The site on bacteriohemerythrin from Solirhodobacter olei posed a problem of mixed chemistry. Its helices presented aromatic and aliphatic side chains among small alanines and a glycine, with charged and polar groups around the edges. A binder had to cover the greasy surface while leaving those polar groups either paired or in water. All structures and binding changes described here came from calculation, and none from experiment.

Target sequence: MELRQELRTGFAHIDAQHKALLEAVDCFRDTLKNGESSRPYEAFLGFLTIYGMVHFQIEESCMQAHRCAAANQNCLEHKAFRKMIEAECARFYRQGFDPELARALLGRIDRWLSRHMGQVDVQLRKEHPI

Starting binder sequence: MTQAERDEIQDERDLARRRELQREIQDRLLAKPIGEMSQAELDELEAKFEEALDLLAGVLARIPDLVEAIRKFKRALIDHAFRQ

Predicted complex (target, then binder):
Amino acid sequence: MELRQELRTGFAHIDAQHKALLEAVDCFRDTLKNGESSRPYEAFLGFLTIYGMVHFQIEESCMQAHRCAAANQNCLEHKAFRKMIEAECARFYRQGFDPELARALLGRIDRWLSRHMGQVDVQLRKEHPI
Amino acid sequence: MTQAERDEIQDERDLARRRELQREIQDRLLAKPIGEMSQAELDELEAKFEEALDLLAGVLARIPDLVEAIRKFKRALIDHAFRQ
Repeated sequence: MELRQELRTGFAHIDAQHKALLEAVDCFRDTLKNGESSRPYEAFLGFLTIYGMVHFQIEESCMQAHRCAAANQNCLEHKAFRKMIEAECARFYRQGFDPELARALLGRIDRWLSRHMGQVDVQLRKEHPI
Repeated sequence: MTQAERDEIQDERDLARRRELQREIQDRLLAKPIGEMSQAELDELEAKFEEALDLLAGVLARIPDLVEAIRKFKRALIDHAFRQ
């Protein structure tokens, strides 16, 4: 899967990380269609948590270094993403795997990624020399 | 004990170790921005991150497309973030 042109920031490492996240989400969505169990979902939530720790700091540092106008909005949206993942983690460890709630999370992630990458991250394009 | 029961116990241990690594990574990132870290600090953080992602990939071994996506992310992040 290639990252669509309108989603590219022009920073190769950020674009590669975004592509890898979109692929992981798509792969896990396909796994849910096949009735996969609690353990794969737990591991996937762990991946999203680690992704949000490191990828977001790289992106925030890039926007701050270039004094990107979207830097504050980026940080706020990253906090919202982490809270969304943390809430589902807490629910999962308390109540266990629920395929409908997992599907709902994937839908929220899709909407968040589409808006965030397309509206916030692409503002880095203005800061990047071609 | 069956193989499936051994695999489940191992997955539980791997996920517990992954959570420990996650906490250690978080503590490092809250204490100091990546750009201010020494190379030794970056090497230690990289090793923790690699182990955490490898443990997740191991738990997900039955889903090879997802393992490959995680490995692509690991490559994209490590090749840039931990090489200064």

The binder was an 84-residue minibinder with three helices. Each mutant was made from the baseline, meaning the best design up to that point, and compared with it. Substitutions always refer to the binder.

## F73I

For the F73I mutant, the predicted strength of binding shrank. In helix 3, F73 had rested against the target's Q17, F47 and Y51. Isoleucine kept the aromatic partners but exchanged Q17 for A20, and the binder's L53 lost touch with target F47. A shorter, branched side chain probably filled this aromatic patch less well than a flat ring.

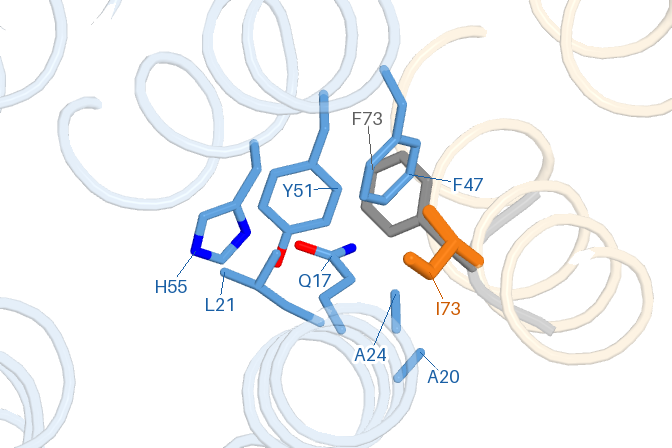
F73I near target Q17, A20, F47 and Y51, with the old side chain gray, the new one orange and target residues blue. Here and below, any dashes link polar atoms that lie close in one sampled model; the text counts only contacts that most of the models share.

## Q22Y

The Q22Y mutant's affinity was estimated to be far below the baseline's. Q22, in helix 1, had lain against the target's T49 and M53, whereas tyrosine met G46 and I50 and the binder shifted position. Binder E8, D11 and L15 all lost hold of target R39. The ring may have been too bulky for the original arrangement, and a new salt bridge from binder R18 to target E42 evidently did not compensate.

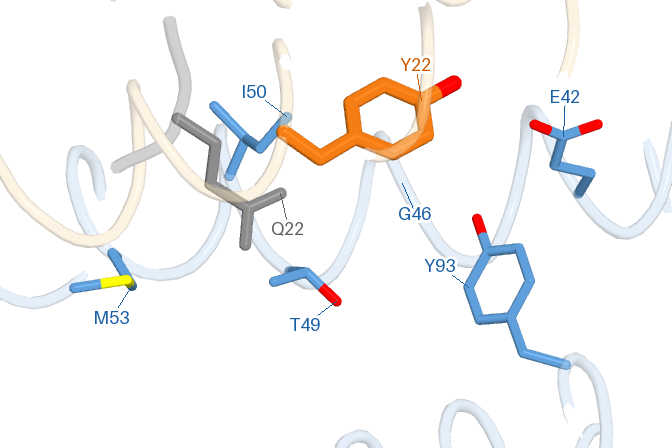
Q22Y with target G46, T49, I50 and M53.

## D11T

With D11T in the binder, binding was predicted to weaken. D11 had sat against the target's R39, which also formed salt bridges with its helix 1 neighbours E8 and E12. Threonine only grazed the arginine, and binder L15 lost target A43. Removing a negative charge beside R39 was a plausible cause.

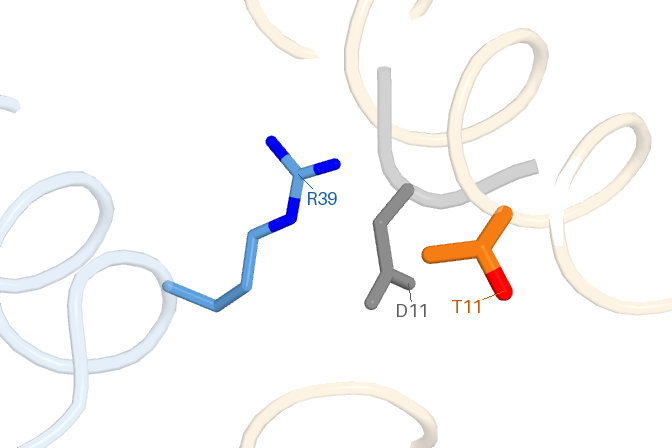
D11T beside target R39.

## L29H

For L29H, the computed strength of binding grew. L29, in helix 1, had touched the target's M53, while histidine found no lasting partner. Instead, binder I25 and L30 settled against M53, and the backbone of binder K32 hydrogen-bonded to target Q57. The benefit therefore seemed indirect, perhaps because losing the leucine let this end of the helix seat better. L29H was carried forward as the new baseline.

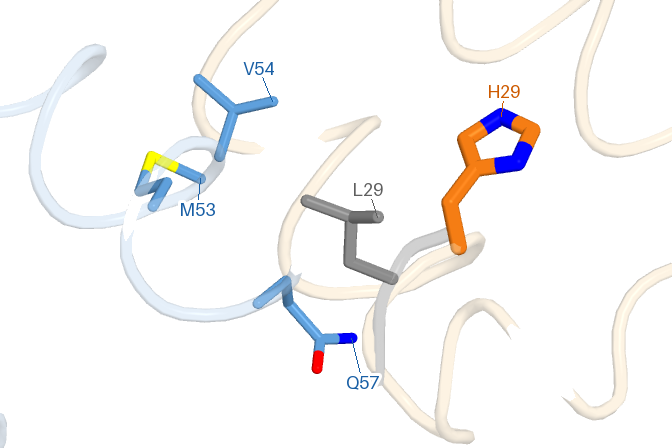
L29H with target M53, V54 and Q57.

## D65G

The D65G mutant's estimated affinity was close to that of the L29H baseline. D65, in helix 3, had leaned on the target's C27, which glycine scarcely reached. The contact of binder R18 with target I50 and the K32 hydrogen bond also lapsed. The aspartate apparently contributed little, and the baseline stood.

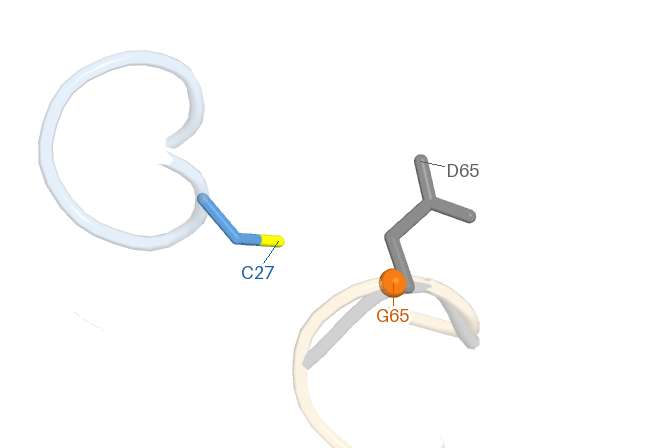
D65G beside target C27.

## R19K

On introducing R19K, binding was expected to stay about the same. From helix 1, R19 had made a salt bridge with the target's E42 and a hydrogen bond to Y93. Lysine kept the charge but merely rested against Y93. Those polar bonds may have been worth little because water competes for such groups. The substitution was not kept.

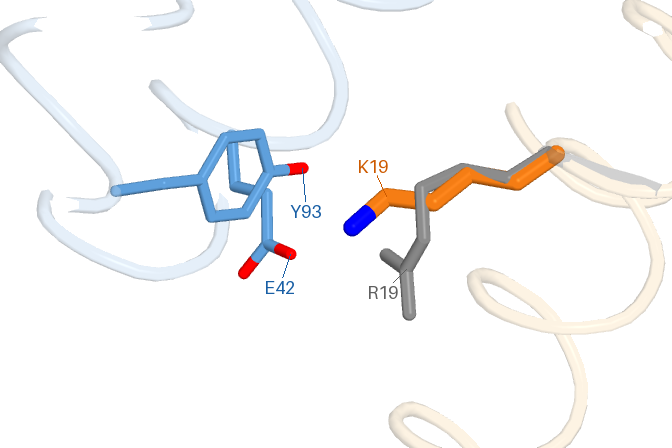
R19K with target E42 and Y93.

## R62N

For R62N, the modelled strength of binding persisted. Neither arginine nor asparagine, in the loop before helix 3, made consistent contact with the target, which fitted the lack of effect. Elsewhere, binder I34 replaced K32 as the backbone partner of target Q57, and binder L66 lost target F28. The baseline was unchanged.

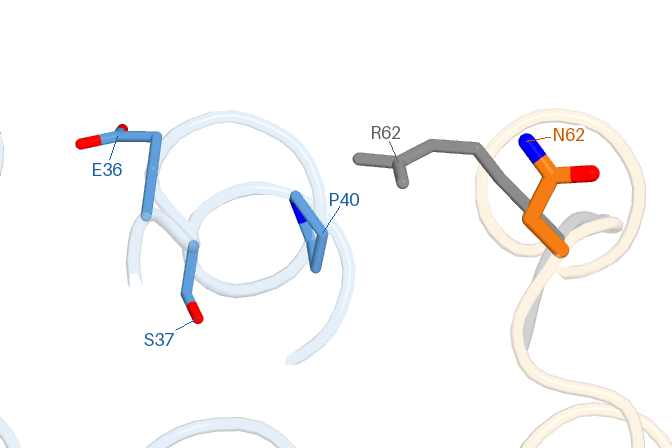
R62N near target E36, S37 and P40.

## V59F

Affinity for the target was estimated to be much lower with V59F. Both valine and phenylalanine at this helix 2 position lay against the target's R39 and A43, so the extra bulk found no new partner. Binder D11 lost R39, and binder R18 lost target I50. The ring probably crowded a close approach between the helices.

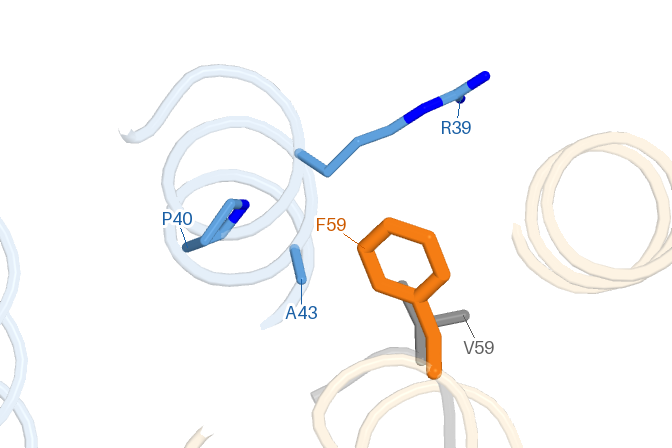
V59F with target R39, P40 and A43.

## F73L

With F73L introduced, binding was predicted to weaken sharply. In this baseline, F73 touched the target's Q17, F47, Y51, V54 and H55. Leucine added A20 but gave up V54 and H55, and binder L53 again lost target F47. Together with F73I, this suggested that hydrophobicity alone was insufficient and that the site suited the reach and flat face of phenylalanine.

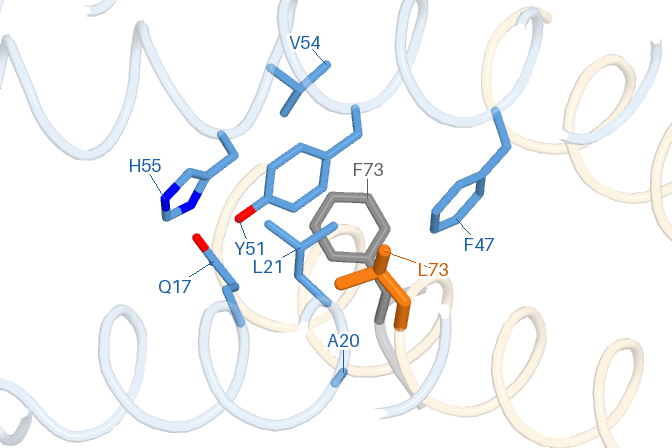
F73L with target Q17, A20, F47, Y51, V54 and H55.

## H80E

For H80E, predicted binding held steady. H80, near the end of helix 3, had rested on the target's H13, and glutamate did likewise, although the K32 hydrogen bond disappeared elsewhere. This peripheral contact seemed not to depend on a ring or to mind a negative charge. The baseline kept its histidine.

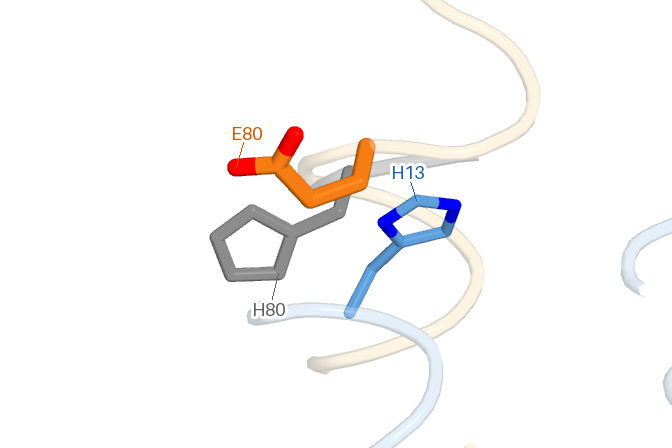
H80E beside target H13.

## I63K

The I63K mutant's estimated affinity fell well short of the baseline's. I63, in the loop before helix 3, had nestled against the target's T31 and P40. Lysine reached the same residues, but in helix 2, L53 lost target F47 and L56 lost target G46. A flexible, charged side chain was probably a poor replacement for a compact hydrophobic one, and may have unsettled the adjoining helix.

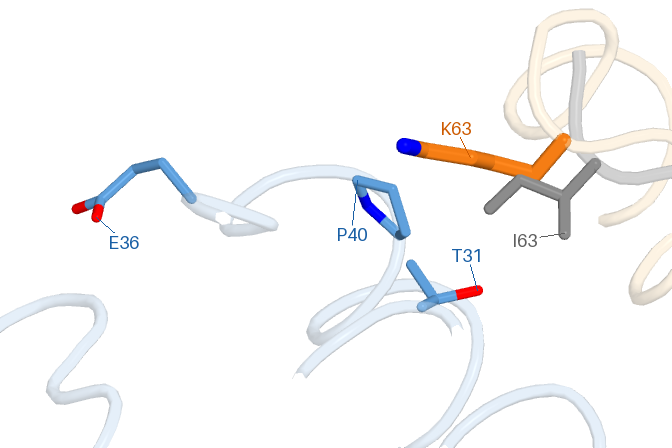
I63K with target T31, E36 and P40.

## L60K

When L60K was introduced, computed binding dropped steeply. L60, in helix 2, had covered the target's P40 and A43, whereas lysine made no sustained contact. Binder L15 and V59 lost A43 as well. Proline and alanine offer nothing to offset a charge, and nearby target R39 may have repelled it, so the lysine probably left this nonpolar patch poorly covered.

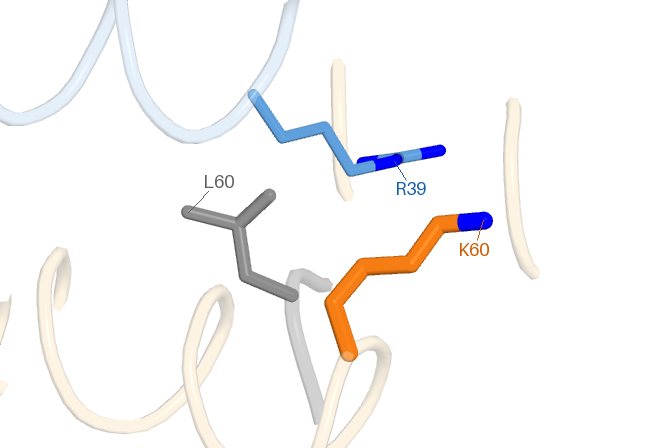
L60K near target R39, with the old binder laid onto the new pose.

## L77A

For L77A, the predicted strength of binding rose. L77, in helix 3, had pressed on the target's V54, while alanine only brushed Q17 and I58. Binder I34 took over the backbone hydrogen bond to target Q57 from K32, F73 lost target V54, and L66 lost target F28. These contacts did not explain the gain, since the same hydrogen bond exchange had accompanied D11T's cousin in outcome, I63K, and the neutral R62N. Relief of crowding was one possibility. L29H+L77A became the baseline.

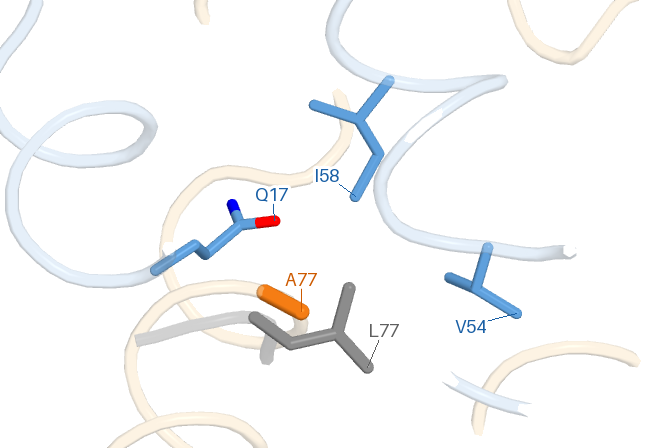
L77A with target Q17, V54 and I58.

## H80Y

The H80Y mutant's affinity was estimated to be similar to that of the new baseline. Tyrosine preserved the histidine's contact with the target's H13 and also extended to I58. As with glutamate, the end of helix 3 seemed indifferent to the change, and the added contact brought no clear benefit. It was not adopted.

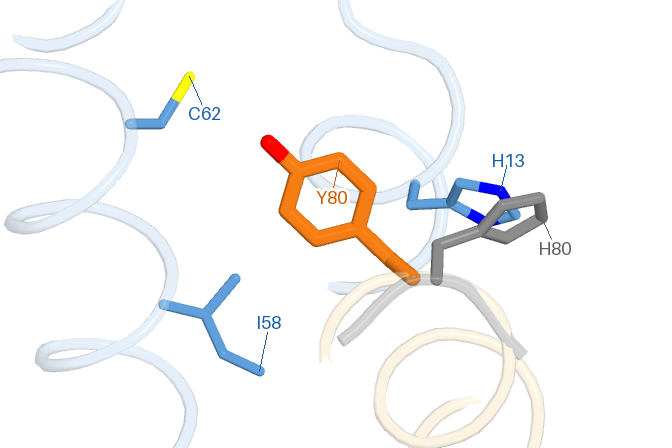
H80Y with target H13, I58 and C62.

## L66M

With L66M in place, binding was expected to remain much as before. L66, early in helix 3, had fitted against the target's A24, C27 and F44. Methionine retained these and reached F28 too. This nonpolar patch apparently accepted either similarly sized hydrophobic side chain, and leucine stayed.

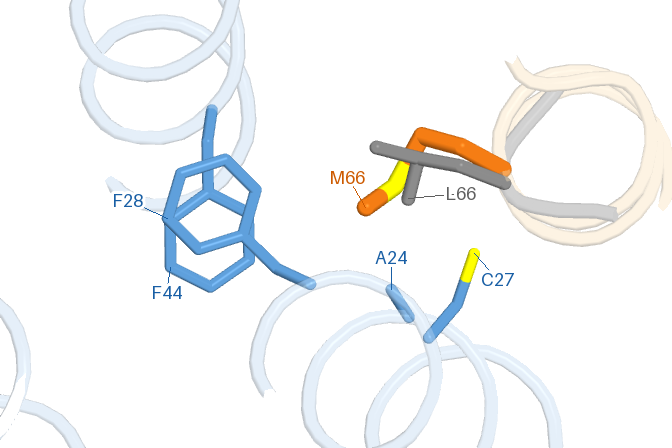
L66M with target A24, C27, F28 and F44.

## R18L

For R18L, modelled binding strength was essentially unchanged. Both side chains lay against the target's I50 from helix 1, suggesting that arginine's hydrocarbon stem had done what leucine could do. New hydrogen bonds, from binder R19 to target Y93 and from binder Q22 to the backbone of target G46, gave no net advantage. The baseline stood.

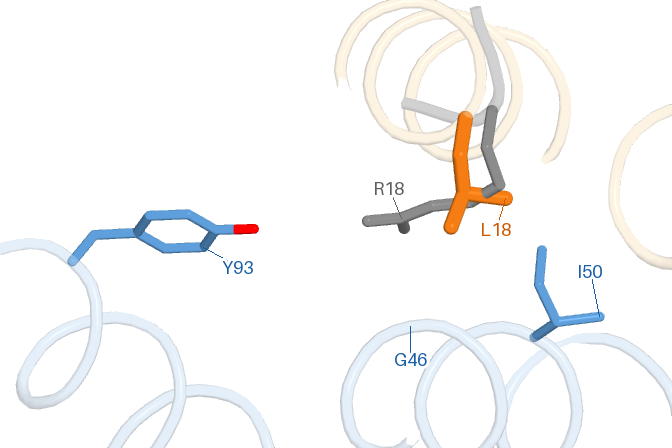
R18L with target G46, I50 and Y93.

## Q22E

The Q22E mutant's computed affinity was near the baseline's. Glutamate has almost the shape of glutamine and kept its contacts with the target's T49 and M53. Set beside Q22Y, this implied that size and shape mattered more than charge at this position. Glutamine was retained.

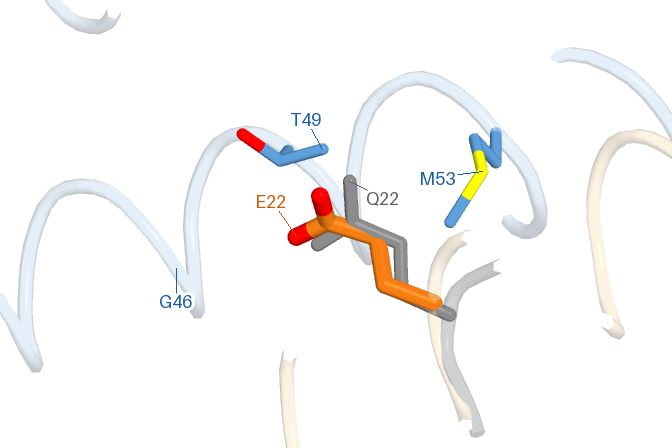
Q22E with target G46, T49 and M53.

## I70L

Once I70L was introduced, binding was predicted to become much weaker. Both isomers touched the target's F47 from helix 3, but with leucine the neighbouring L66 lost target F44, while new contacts appeared farther away. The contacts did not account for so large an effect. Moving the side chain's branch point may have spoiled a snug fit against the ring.

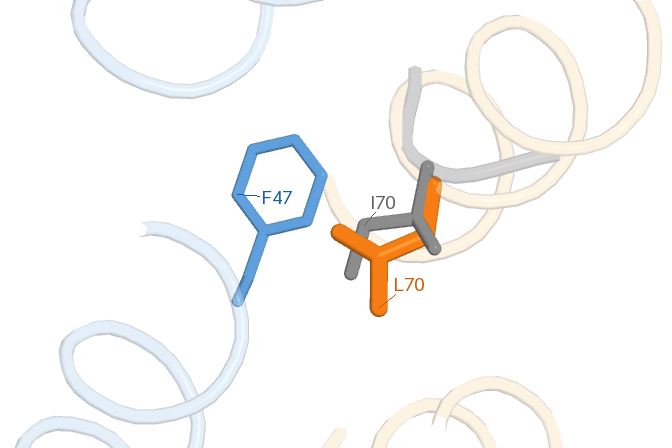
I70L beside target F47.

## What the predictions favored

The best design was L29H+L77A. It had a confidently modelled interface and was predicted to bind far better than the starting binder.

Final binder sequence: MTQAERDEIQDERDLARRRELQREIQDRHLAKPIGEMSQAELDELEAKFEEALDLLAGVLARIPDLVEAIRKFKRAAIDHAFRQ

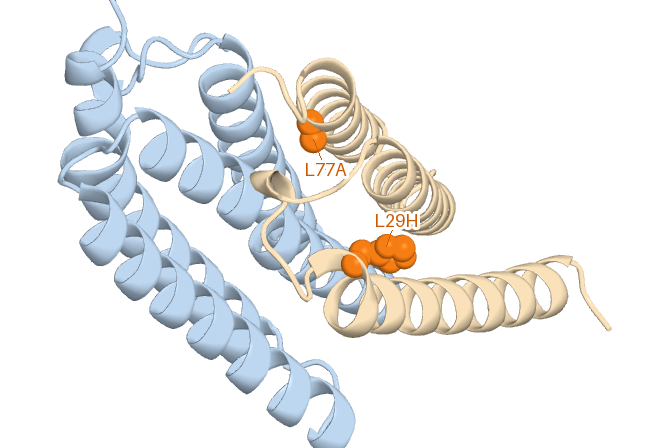
The final complex, with the target pale blue, the binder pale orange and the side chains of L29H and L77A as orange spheres.

The predictions favored a closely fitted hydrophobic interface. Binder position 73 preferred phenylalanine against the target's F47, Y51 and H55, and position 70 preferred isoleucine against F47. Around the target's T31, P40 and A43, compact nonpolar side chains did best: V59, L60 and I63. Binder L53 and L56 also lay on target F47 but were never varied. Beside target R39, the acidic D11 was favored, accompanied by the untested salt bridges of E8 and E12.

More hydrophobic contact was not always an advantage. Histidine at 29 and alanine at 77 each outperformed leucine despite touching the target less. Binder positions 18, 19, 62, 65 and 80 tolerated the replacements tried, 66 accepted methionine, and 22 accepted glutamate. The changes to avoid, by these predictions, were aromatic bulk at 22 or 59, lysine at 60 or 63, threonine at 11, an aliphatic side chain at 73, and even the seemingly conservative leucine at 70.